User: The target is cellulose synthase operon protein D from Enterobacteriaceae. Where does my 75-residue minibinder sit on it?

Target: MNDAQLLKYFQSQQTQPGWFSLLHIMIESMVANAGEEESRQFLVQMGDTLAGRFPLPVARTVGELETQINGRLAIFNWGYIDIEASETAMLIRHMALPVPGEEAQQASWNNAFSAVLEGVYARWIRDQGGKPHVSLWRESSPSTTVVHFRYQISR

Starting binder: MTEQERIKLEYKEAYKLLKRIYKEVKKKGKATEEERLQLEEMAGLSLALAYRMGNFSLAKDDPIVKYVVEKYIFN

Here is the predicted structure of the unmutated complex.
């Protein structure tokens, strides 16, 4: 097996056959029927709901929050994150994001799953005592498997 | 095989791939776009797998993983 085939193998271990394909079809159907903006808002709410079902233990530092988030991501097999904090913001860098095997589908999946993750991270941070006016959004996506989120008091 | 034993084996194989690509890139002094994406993904997967097996320092403190993350992911 060459290196490209080995990479595809490891990526496939993040995506359970059948279930992942069904999820992707459901998201595509949602976008086709409701449009991208309404679908994004619904996906963010789904992420919020998911995070509520998997609450984090109390974190007293950014490093503890990073560890708690990575603990949940490990259970989900959704990759790994790093948090870079400043006085006014946190930059959350999500690595090894699960992706569909079809390259043509990876960009649309990245957009949809980023919306879910926005809801997840916003809920987890709010539940740690975050202010209700603080927002979190996808800041950039350097590749189909890496997404950067920014958490700030206001957008 | 237990789920934890499977994860440990997957980490070992994922890290072998990361190291092989890294050595090729280091030897020739630059990465192709394909190699860059492969390094990026395998470093992230190595971190994710190490975390899942309960030994996150194994990947987080690894010099190859740190080099790739700093050079290709944190930018």
């Amino acid at each position: 097996m060459n290196d490209a085939q080995l990479l595809k193998y490891f990526q496939s271990q993040q995506t359970q056959p059948g279930w992942f394909s069904l999820l992707h079809i459901m998201i595509e159907s949602m976008v086709a029927n409701a449009g991208e903006e309404e679908s994004r808002q619904f996906l963010v709410q789904m992420g919020d709901t998911l995070a509520g079902r998997f609450p984090l233990p109390v974190a007293r530092t950014v490093g503890e929050l990073e560890t708690q988030i990575n603990g949940r991501l490990a259970i989900f097999n959704w990759g790994y994150i790093d948090i870079e904090a400043s006085e006014t913001a946190m930059l959350i860098r999500h690595m090894a994001l699960p992706v569909p095997g079809e390259e043509a589908q990876q960009a649309s999946w990245n957009n949809a799953f980023s919306a879910v993750l926005e809801g997840v991270y916003a809920r987890w941070i709010r539940d740690q005592g975050g202010k209700p006016h603080v927002s979190l959004w996808r800041e950039s996506s350097p590749s189909t498997t890496v997404v950067h989120f920014r958490y700030q008091i206001s957008r | 095989m237990t789920e934890q034993e499977r994860i440990k084996l997957e980490y070992k194989e994922a890290y072998k791939l990361l190291k092989r690509i890294y050595k090729e890139v280091k030897k020739k002094g630059k990465a192709t776009e394909e190699e860059r994406l492969q390094l990026e993904e395998m470093a992230g997967l190595s971190l994710a797998l190490a975390y899942r097996m309960g030994n996150f320092s194994l990947a987080k403190d690894d010099p190859i993983v740190k080099y790739v993350v700093e050079k290709y992911i944190f930018n």

Reply: The site includes a helical stretch bearing target L7 and F10, another around A74, and strand residues such as Y80 and M95. Binder helix 2 supplies most contacts, helped by helices 1 and 4. Every structure and outcome here is predicted by a model, with no binding measured.

User: What does M42L do?

Reply: It is predicted to improve binding and becomes the parent, the design that further mutations build on. In binder helix 2, leucine meets target L7 and F10 as methionine does, while binder L45 loses touch with target F10 and Q14. A less flexible hydrophobic side chain may suit this patch.

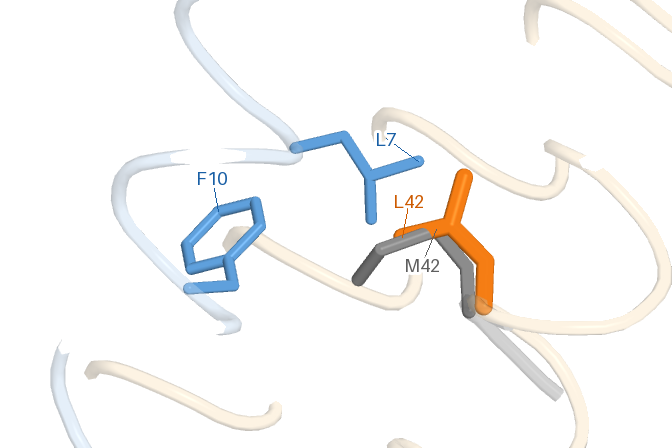
M42L beside target L7 and F10, with the old side chain gray, the new one orange and target residues blue. In every panel, a dashed line is a polar contact in that particular model; the text goes by what most predictions agree on, which may be fewer bonds.

User: And E41I with I73Y?

Reply: This variant greatly underperforms the parent in silico, and the model cannot place it reliably. Binder E41 hydrogen-bonds to target Q11 and T145, which an isoleucine side chain cannot do. Binder I73 rests on target M95, where tyrosine may be too bulky. Either mutation could be responsible.

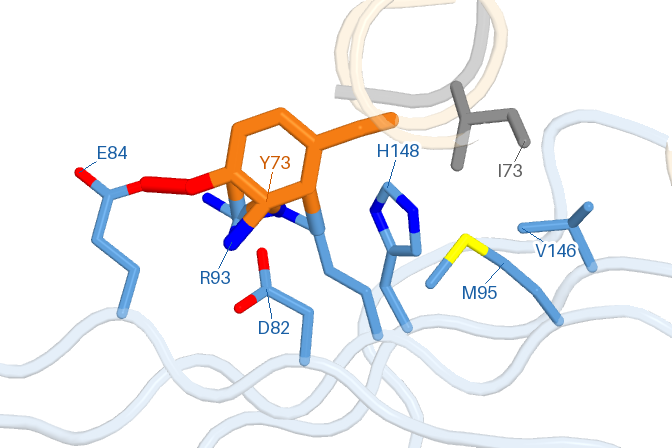
I73Y near target M95, V146 and H148.

User: What about A48W?

Reply: It is far less likely to bind, by the model, and no dependable complex emerges. Binder A48 in helix 2 lies against target G79, probably leaving too little room for an indole ring.

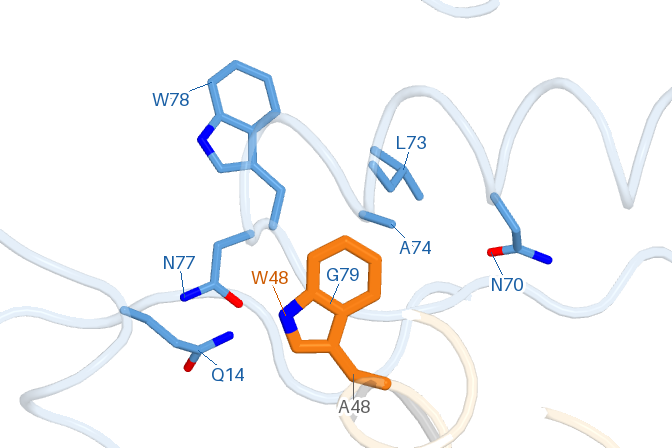
A48W overlaid on the parent's pose, near target N77, W78 and G79.

User: How do L47Y and Y51M fare together?

Reply: They are predicted to impair binding severely, leaving the binder's placement uncertain. In the parent, L47 contacts target Y80, while Y51 covers target N70, G71 and A74 and hydrogen-bonds to the T67 backbone. Methionine lacks that hydroxyl and tyrosine at 47 adds bulk, but their effects cannot be separated.

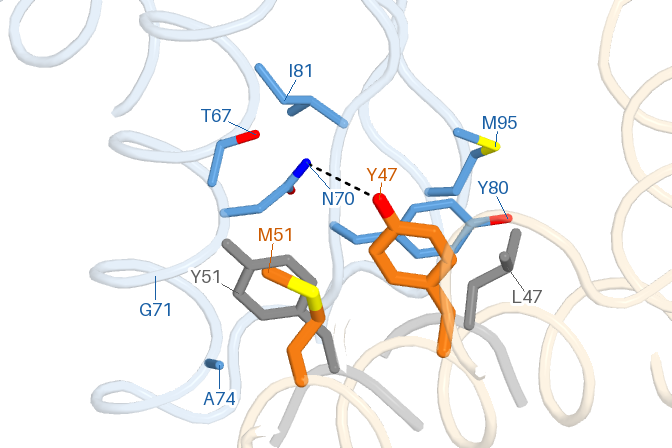
L47Y and Y51M with target T67, N70 and Y80.

User: What happens with E10A and F74K?

Reply: Predicted binding is about unchanged, so the parent stays. In helix 1, binder E10 contacts target F10 and Q13, whereas alanine only grazes F10. Binder loop residue F74 lies against target D82 and R93; lysine keeps only R93, bringing positive charges together. Binder L47 gains target M95, which may offset some loss.

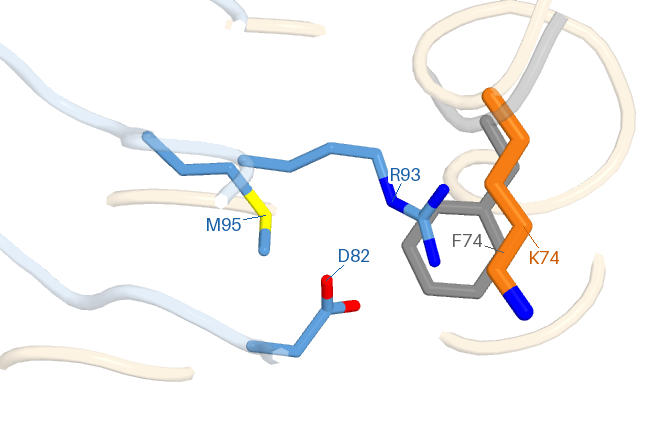
F74K near target D82, R93 and M95.

User: And E13D with A48S?

Reply: The variant performs much like the parent in silico and is not kept. Binder residue 13 still touches target F10, and residue 48 still meets target G79. Serine is presumably small enough for a space that excludes tryptophan.

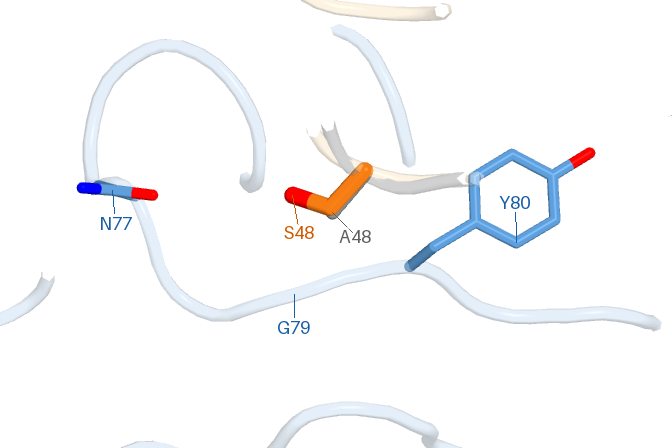
A48S with target N77, G79 and Y80.

User: What does R52L do?

Reply: The model makes binding much less likely and finds no trustworthy arrangement. Binder R52 in helix 2 leans on target A74 and N77 and hydrogen-bonds to N77. Leucine lacks both the reach and the polar tip, which may explain the drop.

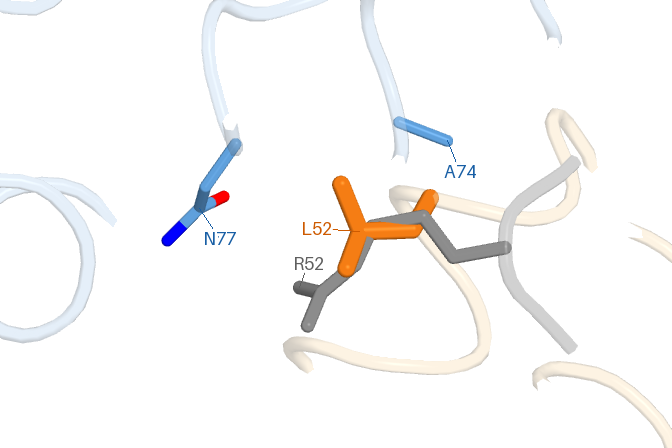
R52L beside target A74 and N77.

User: How about L37T?

Reply: It makes little predicted difference, and the parent stands. Binder L37 only brushes target S143, and threonine has no lasting contact, suggesting a peripheral position. Some nearby contacts lapse, including the hydrogen bond from binder E41 to target T145.

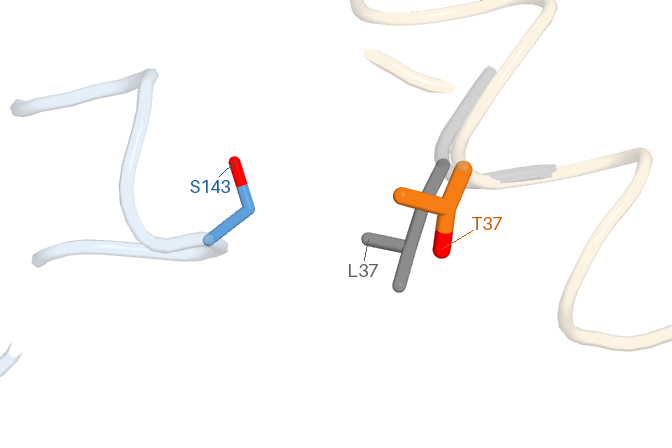
L37T near target S143.

User: And V69M?

Reply: This variant is about as likely to bind as the parent, by the model, and is set aside. Either hydrophobic side chain reaches target M95 from binder helix 4. Contacts shift elsewhere without evident net benefit.

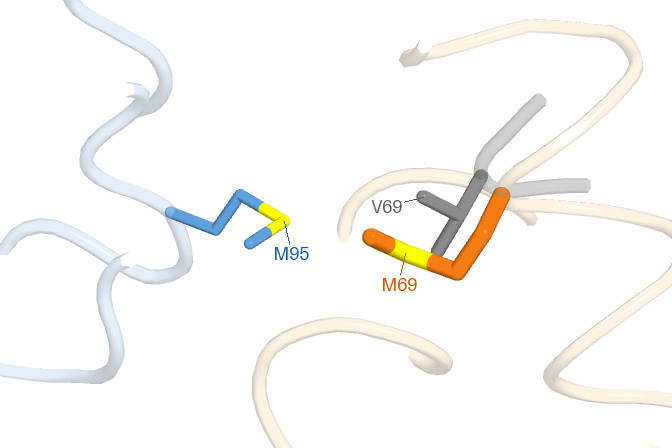
V69M beside target M95.

User: What of E13I with I73V?

Reply: The pair roughly matches the parent in silico and is not carried forward. Binder I13 retains target F10. Binder V73 retains target M95 and the backbone hydrogen bond to H148, so a slightly smaller branched side chain seems acceptable.

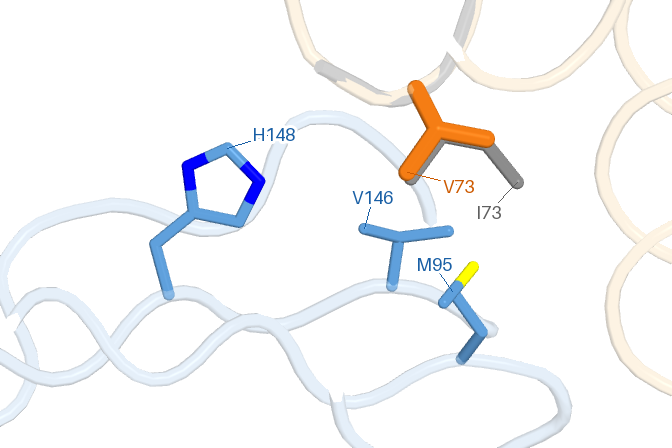
I73V with target M95, V146 and H148.

User: How does R52W fare?

Reply: It underperforms the parent in silico. Tryptophan still touches target A74 but gives up N77 and its hydrogen bond, and binder E13 loses target F10. Together with R52L, this suggests that hydrophobic contact alone cannot replace arginine here.

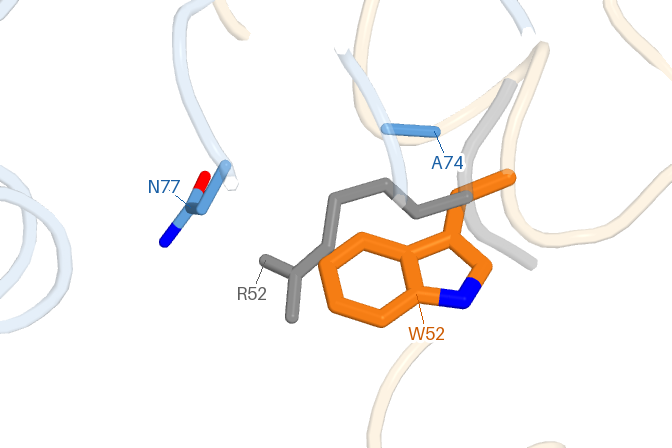
R52W beside target A74 and N77.

User: And A14Y with G44W?

Reply: Binding is predicted to be heavily impaired, with no convincing placement. Binder A14 sits against target F10, and binder G44 skims target M95 and A96. Large rings at either position could hold the helices away from the target.

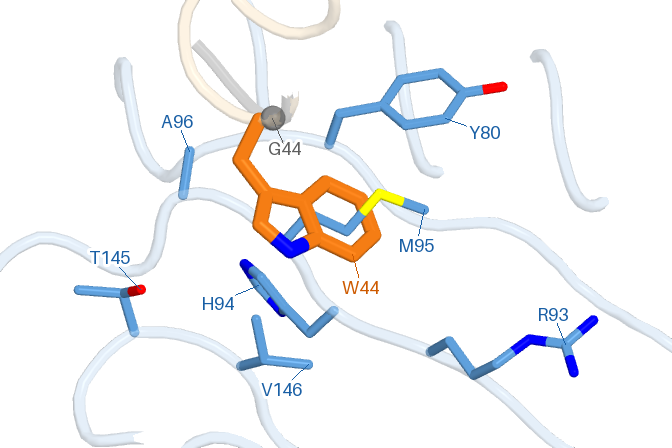
G44W overlaid on the parent's pose, near target Y80, M95 and A96.

User: What about E41D with Y51S?

Reply: This variant greatly outperforms the parent in silico and replaces it, carrying M42L along. Binder D41 keeps the hydrogen bonds to target Q11 and T145 with a shorter side chain. Binder S51 trades tyrosine's contacts along the target helix for Y80, and binder L47 gains target M95. Smaller residues may let helix 2 settle better, though neither mutation can be credited alone.

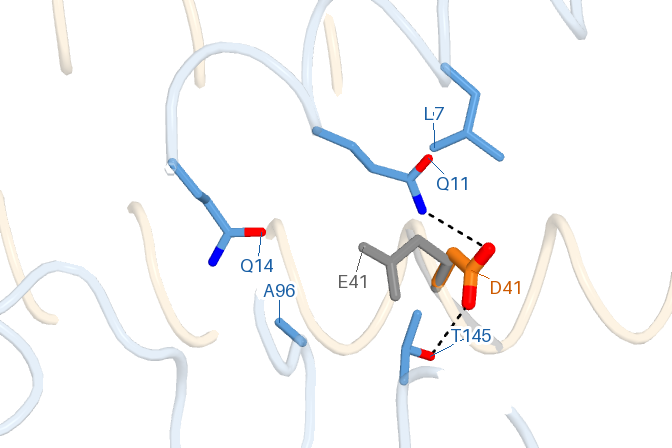
E41D with target L7, Q11 and T145.

User: What do L45S and R52P do?

Reply: They make binding far less likely than for the new parent, by the model, and the complex is uncertain. Serine removes the hydrophobic side chain that meets target A96. Proline cannot supply arginine's hydrogen bond to target N77 and may distort binder helix 2. Both could contribute.

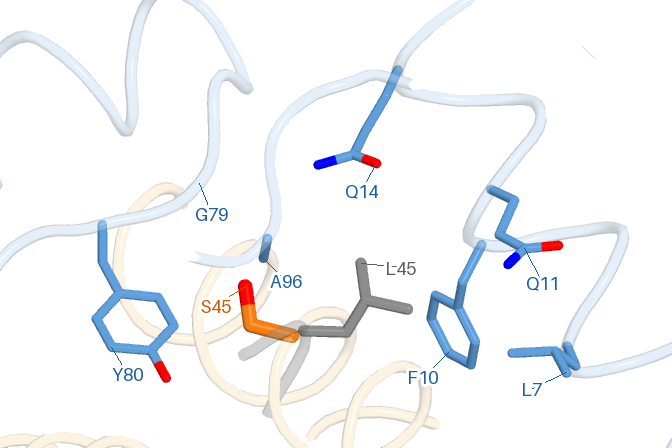
L45S near target F10, Q14 and A96.

User: And E34A?

Reply: Predicted binding holds about level, so the parent remains. Binder E34, early in helix 2, has only glancing contact with target A4, and alanine has no consistent partner. There seems little to lose here.

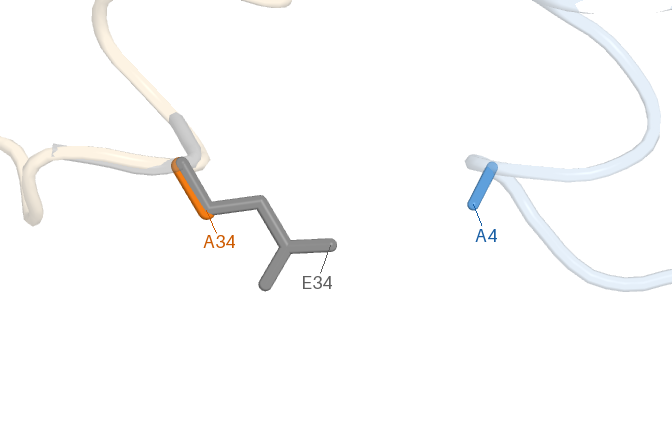
E34A near target A4.

User: How about A14V with F74K?

Reply: The pair is predicted to improve binding, and both mutations are kept. Binder V14 stays against target F10, perhaps filling the space better, and binder L45 regains target Q14. Binder K74 loses target D82 and sits by the like-charged R93. Valine is a plausible contributor, since F74K with E10A changes little, but no variant isolates it.

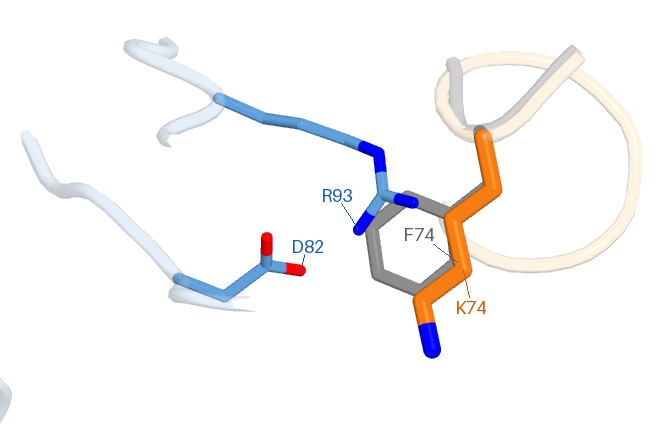
F74K beside target D82 and R93.

User: Which design is best overall?

Reply: The one carrying A14V, E41D, M42L, Y51S and F74K, which far outperforms the start in silico.

Final binder: MTEQERIKLEYKEVYKLLKRIYKEVKKKGKATEEERLQLEDLAGLSLALASRMGNFSLAKDDPIVKYVVEKYIKN

Its interface is confidently modelled and also involves binder helix 3, where F56 meets target T67, N70 and Y80, and K60 forms a salt bridge with target E66.

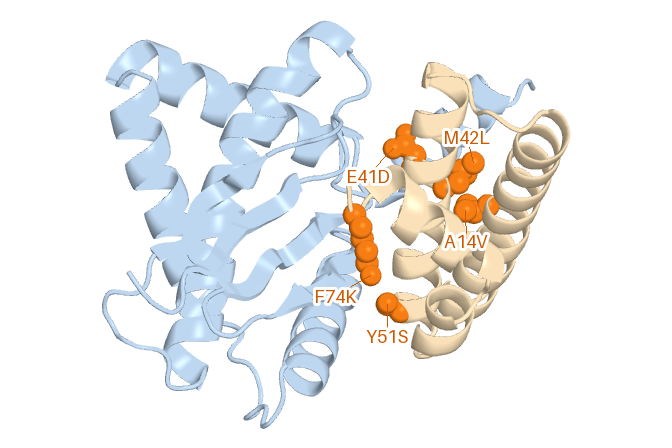
The final complex, with the target pale blue, the binder pale orange and side chains that differ from the start as orange spheres.

User: What does this target want from a binder?

Reply: The predictions favor aliphatic side chains at binder 14, 17, 42 and 45 around target L7 and F10, and at binder 47 and 73 against target M95. They favor arginine at binder 52 for target N77, and aspartate at binder 41 for target Q11 and T145, paired with serine at binder 51. Binder positions 13, 34, 37 and 69 appear more tolerant.

The predictions argue against replacing binder R52 or putting a large ring at 48, where alanine or serine fits. Added aromatic bulk at binder 14, 44, 47 and 73 also looks risky, though that evidence comes only from paired mutations.